The starting design was a nanobody of 126 residues, set against a DUF1330 domain-containing protein from Phenylobacterium sp. Every judgement of binding below derives from a computed prediction of the interface, and the structures are modelled too; nothing was measured. Residues are numbered sequentially along each chain, not by an antibody scheme.

Target sequence: MMKSFVIALGAMLLTAASAMAQPAPRNYDKESVTLVQEFQIAPGKFNTFMQDYATNQRASFEIGKKVGGILGYGVSQPITRRPGEPNLYLIITFKDLASYDRSFERADQTAIAVYGSLEKAAAAGAKRSEYATLISSRLLQNLKIVN

Starting nanobody sequence: QVQLVESGGGLVQAGGSLRLSCAASGNVLDHKTVGWYRQTPGSQRELVATIKMSLLKKAGNTNYVDSVKGRFTISGDNAKNTVYLQMSSLKPEDTAVYYCNLHQRILFGYQIFDYWGQGTQVTVSS

Structure prediction before any mutation:
Amino acid sequence: MMKSFVIALGAMLLTAASAMAQPAPRNYDKESVTLVQEFQIAPGKFNTFMQDYATNQRASFEIGKKVGGILGYGVSQPITRRPGEPNLYLIITFKDLASYDRSFERADQTAIAVYGSLEKAAAAGAKRSEYATLISSRLLQNLKIVN
Amino acid sequence: QVQLVESGGGLVQAGGSLRLSCAASGNVLDHKTVGWYRQTPGSQRELVATIKMSLLKKAGNTNYVDSVKGRFTISGDNAKNTVYLQMSSLKPEDTAVYYCNLHQRILFGYQIFDYWGQGTQVTVSS
């Protein structure tokens, strides 16, 4: 598997010959990849967001589970929150980085299936922007401990 | 809060070179389009170059306006979340404020966001 962001970078920095020495195996491996989209939902619009999520956005994720390598997804509110932090987290876990990448190749197909056309998907996105602002997005490499 | 910070502008003589940087925070650049635009007083902001960022692909997603082709090179560094504009063979008509733009369509929500930096001045003296 792709072990080695840390090991490979270290080996590449220092030694073509020395990097081929047998370092101790890591006790972890890469597994799935999680995209975290962090939103600010406008005051009074949480139920609006959740209705749209329950129908349109979930339909997109369910297609991704069927054909696009999504392992799971969810939406969370922070229980504790500092001023200026997002008030809603949309979380999608992909089988691997390649599955995440391929989701962009399927994005138009998914939009047509859910909304009927790319024009309607764009209109839904524009309406959603009236009350949901993306604050950040992060892509996380999940790690699994191995024996 | 997506923030874009440009740097690397300054005063340079004609024929010289500068490298502009656009550092993004709060956002991964993968599958997003980063562009450099420039503006002179009294004119509209005009496109200079774009790059579509990719973690898995090395190159091939760049675009340039004709007036800078062969002189400017746009590139990205995903590890640093940074895009560069290498400018060489600079001419006085390249004098402008250069702005970084991040154009993003959210993968599943289909919202479109455009984010802009504050700009960095490039002045090319004859």
């Amino acid at each position: 598997m792709m072990k080695s962001f840390v090991i490979a970078l270290g080996a590449m920095l220092l030694t073509a010959a020395s990097a081929m020495a047998q370092p101790a195996p890591r006790n972890y491996d890469k597994e799935s990849v999680t995209l975290v989209q962090e939103f600010q939902i406008a005051p009074g619009k949480f139920n609006t967001f959740m209705q749209d999520y329950a129908t349109n956005q979930r339909a997109s994720f369910e297609i991704g589970k069927k054909v696009g390598g999504i392992l799971g997804y969810g939406v969370s509110q922070p229980i504790t929150r500092r001023p200026g932090e997002p008030n809603l987290y949309l979380i999608i876990t992909f089988k691997d980085l390649a599955s995440y990448d391929r989701s962009f190749e399927r994005a138009d197909q998914t939009a047509i299936a859910v909304y009927g056309s790319l024009e309607k998907a764009a209109a839904a996105g524009a309406k959603r922007s009236e009350y949901a602002t993306l604050i950040s997005s992060r892509l996380l490499q999940n790690l699994k401990i191995v024996n | 809060q997506v923030q874009l910070v440009e740097s690397g502008g300054g005063l340079v003589q004609a024929g010289g070179s500068l490298r502009l940087s656009c550092a993004a925070s709060g956002n991964v650049l993968d599958h997003k389009t980063v562009g450099w635009y420039r503006q002179t007083p009294g004119s509209q902001r005009e496109l200079v170059a774009t790059i579509k960022m990719s973690l898995l692909k090395k190159a091939g997603n760049t675009n340039y306006v004709d007036s800078v082709k062969g002189r400017f090179t746009i590139s990205g560094d995903n590890a640093k979340n940074t895009v560069y504009l290498q400018m060489s063979s600079l001419k006085p008509e390249d004098t402008a404020v250069y702005y970084c733009n991040l154009h993003q369509r959210i993968l599943f929500g289909y919202q479109i966001f455009d984010y802009w930096g504050q700009g960095t001045q490039v002045t090319v003296s004859s």

In the model, the long CDR3 supplied most of the contacts. Its Phe108 sat among the target's Ser60, Phe61, Ile70 and Phe94, while Ile106 and Phe113 lay against Leu134. Tyr110 met Ala111, Tyr115 and Ala121, and Gln111 reached Gly125, Arg128, Ser129 and Ala132. Arg105 formed a salt bridge with Asp108. Nearer the edge, His31 of CDR1 and Leu56 of CDR2 both touched Asp101. This design served as the first parent sequence.

The first trial combined Phe108Asp and Gly109Ala, both in CDR3. Phe108 filled the largely hydrophobic site around the target's Phe61, Ile70 and Phe94, and the backbone of Gly109 hydrogen-bonded to Arg128. The modelled interaction became far weaker, and the parent sequence was kept. The binder could no longer be placed with confidence, so no new contacts can be read. A charged aspartate would probably suit that greasy site poorly, though the two mutations were not separated.

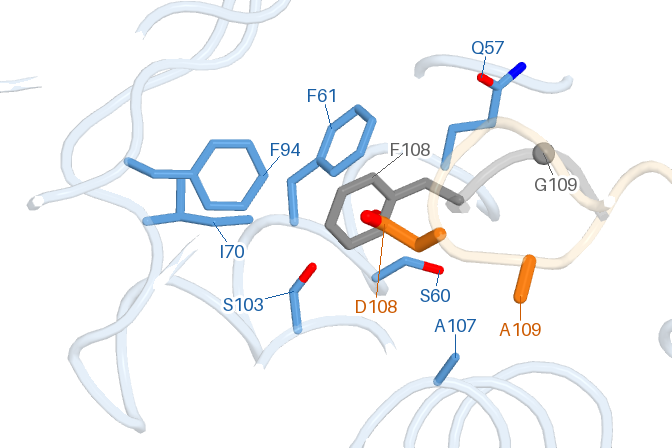
Phe108Asp and Gly109Ala near the target's Phe61, Ile70 and Phe94, with the old side chains in gray, the new in orange and the target's residues in blue. Dashes in these pictures mark polar contacts in a single prediction; the discussion ignores those that don't recur across predictions.

The second trial paired Gly109Asn with Phe113Tyr. Gly109 again offered its backbone hydrogen bond to the target's Arg128, and Phe113 rested on Thr133 and Leu134. The modelled interaction grew stronger, and both mutations passed into the parent sequence. Asn109 kept the backbone bond, while Tyr113 stayed against Leu134 and its side chain added a hydrogen bond to that residue's backbone. Elsewhere, the binder's Asp30 now bonded to Tyr100 and its Lys58 formed a salt bridge with Asp101. Tyrosine's added polar group may have helped, but the pair was tested only together.

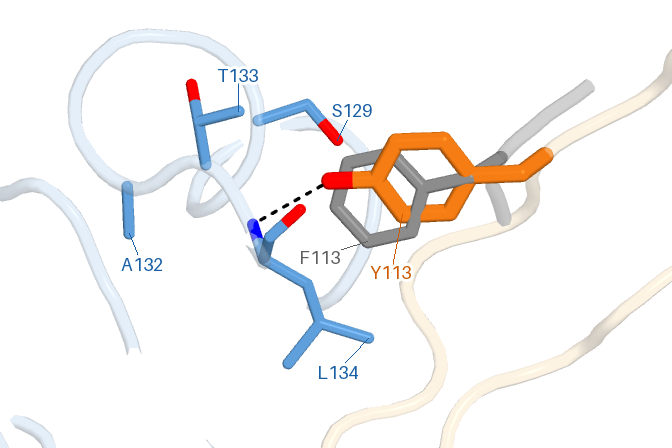
Phe113Tyr beside the target's Thr133 and Leu134.

Next came Ser54Asn in CDR2 with Tyr110Ser in CDR3. Ser54 hydrogen-bonded to the target's Asp101. Tyr110 lay against Ala111, Tyr115 and Ala121, and its side chain bonded to the backbones of Ala107 and Ala111. With both changed, the modelled interaction was far weaker, and the parent sequence stood. Ser110 reached only Ala121, Asn54 had little more than a grazing contact with Asp101, and the Lys58 salt bridge was lost. Serine is probably too small to replace the tyrosine, although Ser54Asn may have contributed.

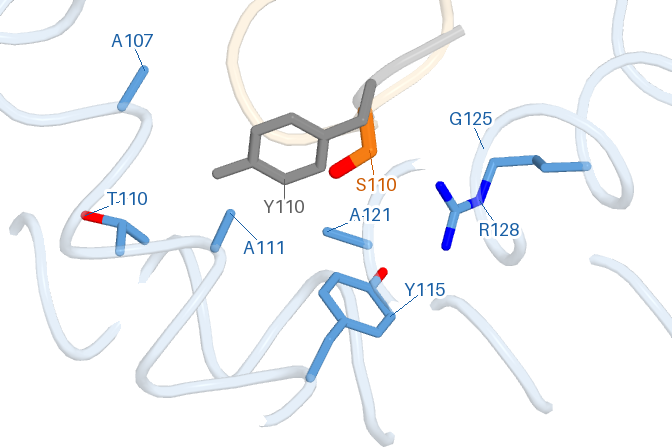
Tyr110Ser near the target's Ala107, Ala111, Tyr115 and Ala121.

The fourth trial changed three CDR3 residues: Ile106Leu, Phe108Pro and Asn109Lys. Ile106 touched the target's Leu134, Phe108 occupied its site by Phe61 and Phe94, and Asn109 held Arg128 through its backbone. The modelled interaction fell far below that of the parent sequence, which was retained. The whole binder shifted. Pro108 met only Ser60 and Leu106 lost Leu134, while Lys109 kept the backbone bond and gained Gln57. The loss of phenylalanine's large aromatic surface is a likely factor, but three mutations were made at once.

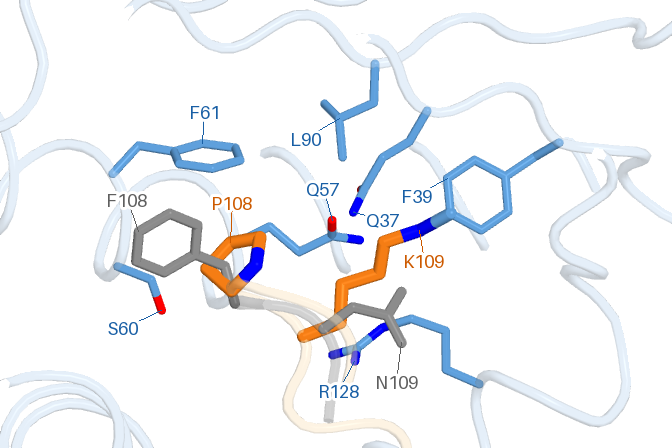
Phe108Pro and Asn109Lys near the target's Phe39, Gln57, Phe61 and Arg128.

In the fifth trial, Asp30Gln in CDR1 accompanied Tyr113Asn in CDR3. Asp30 hydrogen-bonded to the target's Tyr100, and Tyr113 both touched Leu134 and bonded to its backbone. This pair left the modelled interaction weaker, so neither mutation was adopted. Gln30 still bonded to Tyr100, whereas Asn113 had no lasting contact with the target. The smaller asparagine probably could not cover Leu134 as tyrosine had, though the Lys58 salt bridge also disappeared.

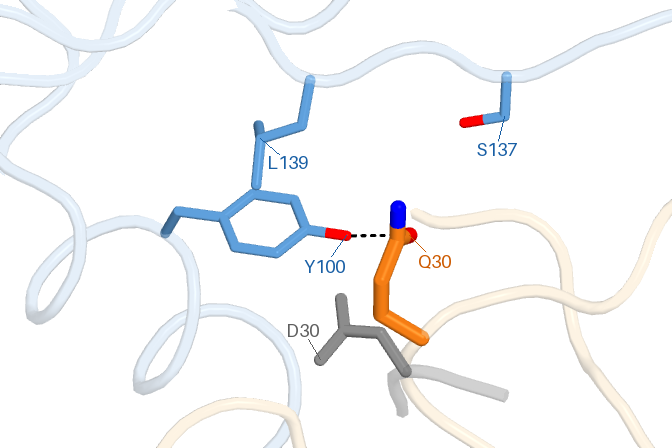
Asp30Gln beside the target's Tyr100, Ser137 and Leu139.

Two neighbours in CDR2 were then replaced, by Leu55Asp and Leu56Phe. Leu55 only skimmed the target's Leu97 and Leu139, while Leu56 sat on Leu97 and Asp101. The modelled interaction turned out far weaker, and the parent sequence remained in place. No dependable placement was predicted, so the contacts cannot show why. One plausible reason is that Asp55 put a negative charge near hydrophobic residues and the target's own Asp101.

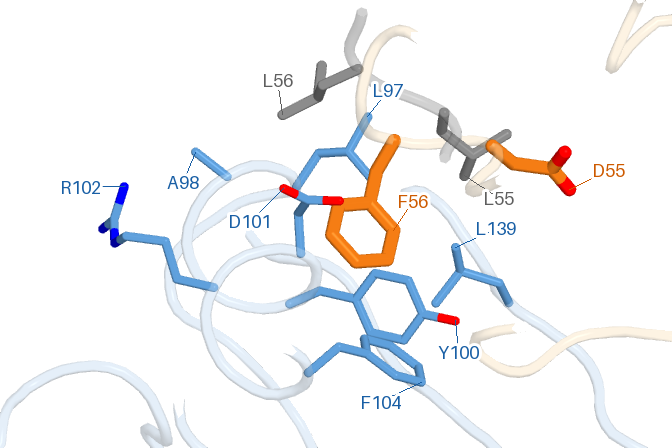
Leu56Phe and Leu55Asp near the target's Leu97, Tyr100, Asp101 and Leu139, laid onto the earlier design's pose.

The seventh trial joined Lys32Arg in CDR1 to Leu55Ile and Leu56Phe in CDR2. Lys32 had no steady contact with the target, Leu55 merely brushed Leu97 and Leu139, and Leu56 covered Leu97 and Asp101. Here the modelled interaction became stronger, and all three mutations entered the parent sequence. Phe56 kept both of its predecessor's contacts and added Tyr100. Asn27 gained a hydrogen bond to the backbone of Ile135, and Leu107 now met Tyr100, though the Lys58 salt bridge was lost. The larger aromatic ring may account for the added reach, but the benefit belongs to the set.

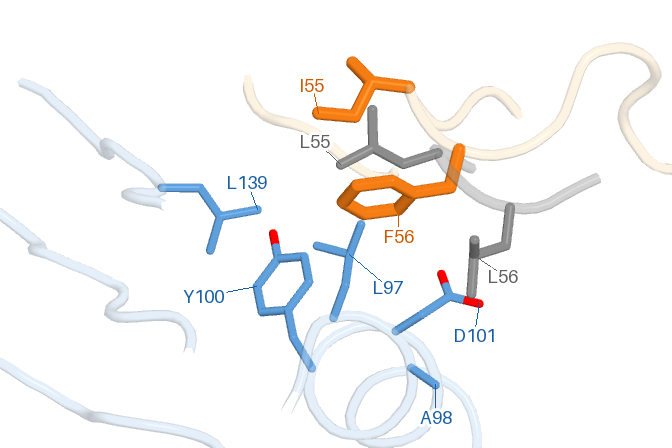
Leu56Phe and Leu55Ile near the target's Leu97, Tyr100 and Asp101.

Trial eight brought together Phe56Ile, Phe108Leu and Asn109Tyr. Phe56 lay on the target's Leu97, Tyr100 and Asp101, Phe108 filled its hydrophobic site, and Asn109 bonded to Arg128 through its backbone. The modelled interaction was far weaker, leaving the parent sequence unchanged. Ile56 lost Tyr100 and Leu108 retained only Phe61. Tyr109 kept the backbone bond and gained Phe39, Phe49 and Gln57, yet Tyr110 lost its hydrogen bonds. Leucine's smaller surface may have left the Phe108 site underfilled, though no single mutation can be blamed.

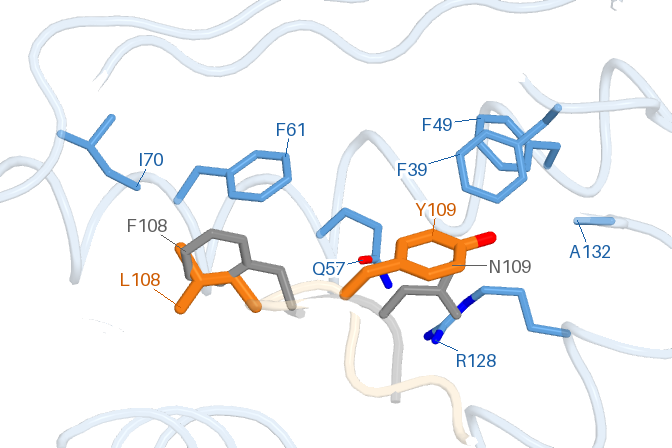
Phe108Leu and Asn109Tyr near the target's Phe39, Phe61, Ile70 and Arg128.

Phe56Leu and Ile112Thr made up the ninth trial. Phe56 touched the target's Leu97, Tyr100 and Asp101; Ile112 had no steady contact. The modelled interaction was essentially unchanged, and the parent sequence was kept. Leu56 held Leu97 and Asp101 but not Tyr100, while the neighbouring Ile55 picked up Leu97. Leucine, also hydrophobic, seems able to serve at position 56 nearly as well.

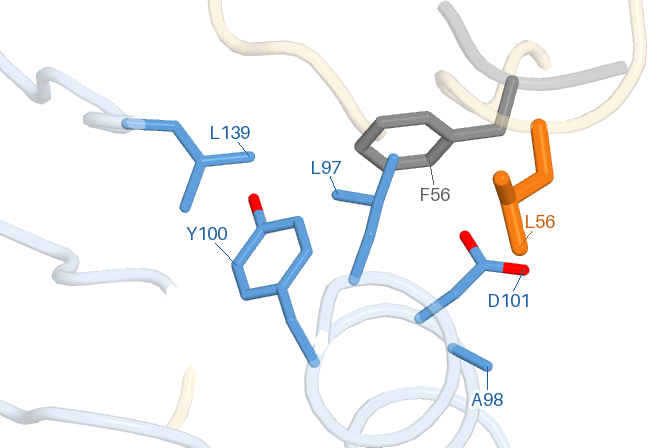
Phe56Leu beside the target's Leu97, Tyr100 and Asp101.

The tenth trial set Leu29His in CDR1 alongside Gln111Ala in CDR3. Leu29 rested on the target's Leu134. Gln111 touched Gly125 and Arg128, and its side chain bonded to Ser129 and to the backbone of Ala132. The modelled interaction weakened greatly, so the parent sequence held. His29 kept Leu134 and added Ser137, but Ala111 reached only Gly125, and both Tyr110 and Tyr113 lost hydrogen bonds. Alanine has no polar side-chain group to replace glutamine's bonds, which probably mattered.

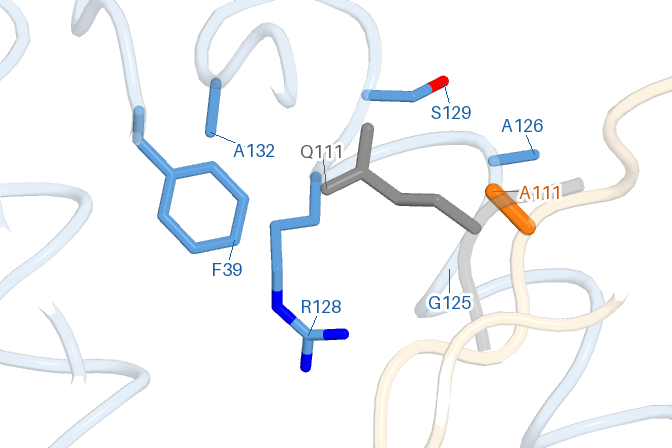
Gln111Ala near the target's Gly125, Arg128, Ser129 and Ala132.

Asp30Ser, Phe56Tyr and Tyr113Asn followed as a trio. Asp30 was barely in contact with the target's Tyr100, Phe56 covered Leu97, Tyr100 and Asp101, and Tyr113 held Leu134 by contact and hydrogen bond. The modelled interaction came out weaker, and none of the three was carried forward. Ser30 bonded to Tyr100, and Tyr56 exchanged its contact with Tyr100 for one with Ala98. Asn113 again lost Leu134, a likely contributor given its smaller side chain.

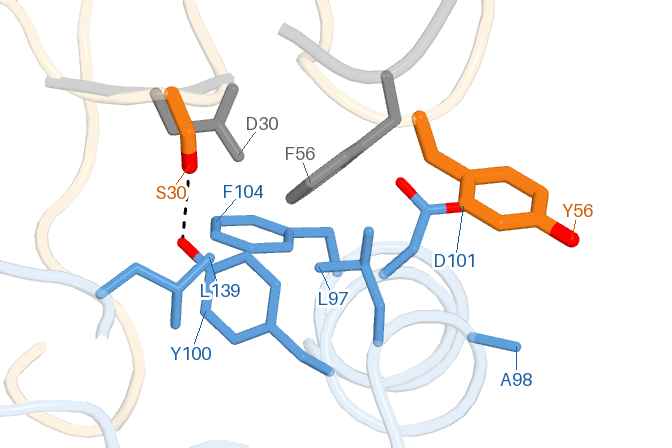
Phe56Tyr and Asp30Ser near the target's Leu97, Ala98, Tyr100 and Asp101.

Trial twelve combined His31Lys, Ile106His and Phe108Met. His31 bonded to the target's Asp101 and lay against Phe104, Ile106 touched Leu134, and Phe108 sat by Phe61, Ile70 and Phe94. The modelled interaction was much weaker, and the parent sequence remained. With no trustworthy placement, the new contacts are unknown. A polar histidine in place of Ile106 may have suited Leu134 poorly, but the other two mutations could equally have done the damage.

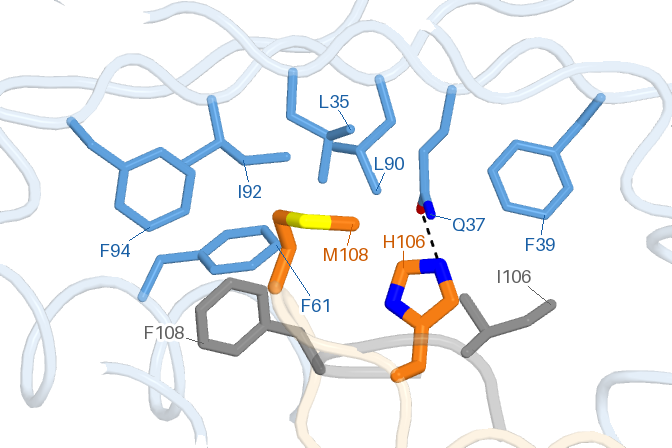
Phe108Met and Ile106His near the target's Phe39, Phe61 and Phe94.

Lys57Arg in CDR2 and Asn109Tyr in CDR3 were tried next. Lys57 lay at the margin of the target's Asp101 and Glu105, and Asn109 supplied its backbone bond to Arg128. The modelled interaction proved far weaker, and the parent sequence was retained. Yet Arg57 formed a salt bridge with Glu105, and Tyr109 kept the backbone bond while touching Phe39, Phe49 and Gln57. These gains do not explain the result; tyrosine's bulk may have been costly.

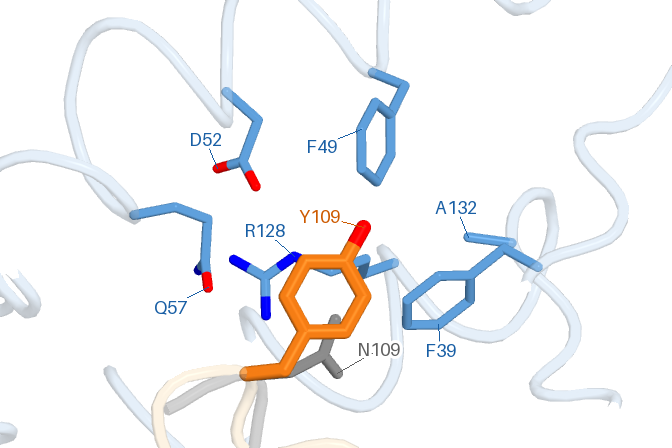
Asn109Tyr near the target's Phe39, Phe49, Gln57 and Arg128.

The fourteenth trial introduced Asn109Thr and Tyr113Ser. Asn109 bonded to the target's Arg128 through its backbone, and Tyr113 paired contact with Leu134 with a hydrogen bond to its backbone. The modelled interaction was weaker, so the parent sequence did not change. Thr109 preserved its bond, but Ser113 had no steady contact, and both Phe56 and Leu107 lost Tyr100. Serine was probably too short to stand in for tyrosine.

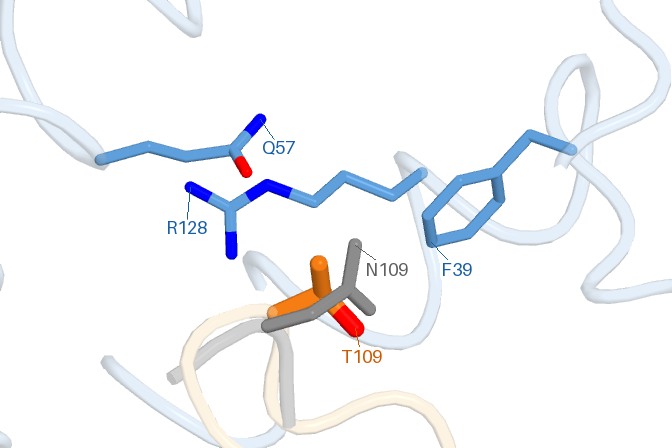
Asn109Thr near the target's Phe39, Gln57 and Arg128.

Trial fifteen paired His31Tyr with Gln111Glu. His31 bonded to the target's Asp101 and touched Phe104, while Gln111 met Gly125 and Arg128 and bonded to Ser129 and the backbone of Ala132. The modelled interaction became far weaker, and the parent sequence was kept. Tyr31 preserved the bond to Asp101. Glu111 formed a salt bridge with Arg128 but lost the bonds to Ser129 and Ala132. The charged acid probably could not replace the neutral amide's bonding, though His31Tyr was changed too.

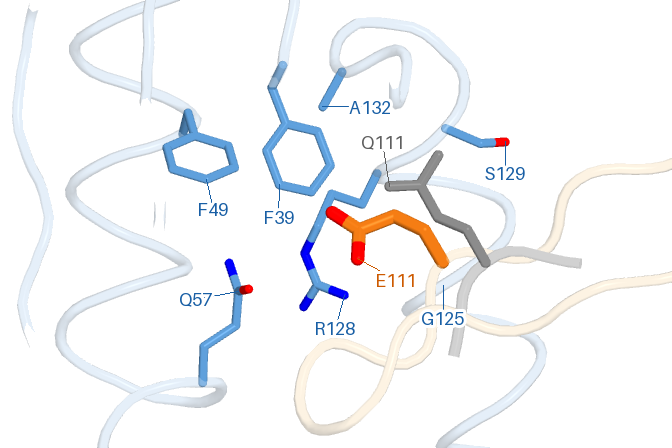
Gln111Glu near the target's Gly125, Arg128, Ser129 and Ala132.

The best design overall was therefore the parent sequence set in trial seven, carrying Lys32Arg, Leu55Ile, Leu56Phe, Gly109Asn and Phe113Tyr. Its modelled interaction was far stronger than that of the starting design, although confidence in the predicted interface was only moderate.

Best nanobody sequence: QVQLVESGGGLVQAGGSLRLSCAASGNVLDHRTVGWYRQTPGSQRELVATIKMSIFKKAGNTNYVDSVKGRFTISGDNAKNTVYLQMSSLKPEDTAVYYCNLHQRILFNYQIYDYWGQGTQVTVSS

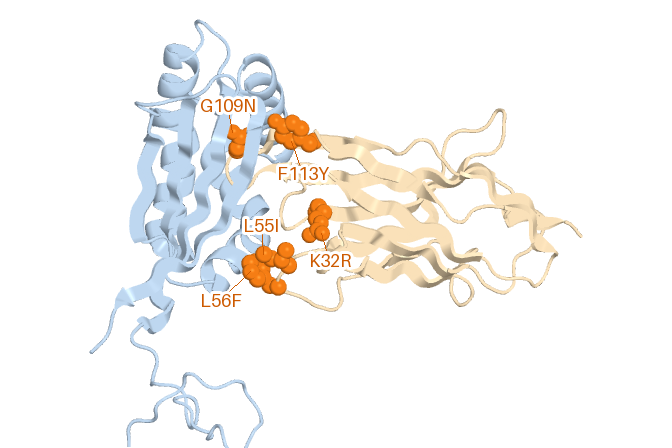
The whole final complex, with the target in pale blue, the binder in pale orange and the side chains that differ from the start as orange spheres.

Taken together, the predictions favored a binder whose CDR3 carried the interface. Position 108 appeared to want phenylalanine for the site lined by the target's Phe61, Ile70 and Phe94: aspartate, proline, leucine and methionine all appeared in much weaker designs, always with other mutations. Position 110 favored tyrosine, and position 111 glutamine, whose neutral side chain bonded to Ser129 and Ala132; alanine and glutamate there both accompanied large losses. At position 113, tyrosine was favored for combining contact and hydrogen bonding at Leu134, and asparagine or serine was best avoided.

Position 109 bonded to Arg128 through its backbone with every residue whose contacts could be read, so that bond alone did not separate good choices from poor ones. Asparagine belonged to the best design, while both trials with tyrosine fared much worse. In CDR2, position 56 called for a hydrophobic side chain against Leu97, with phenylalanine and leucine nearly equivalent. Isoleucine was acceptable at position 55, whereas aspartate was suspect. In CDR1, His31 was worth keeping for Asp101 and Phe104, though its replacements were never tested alone.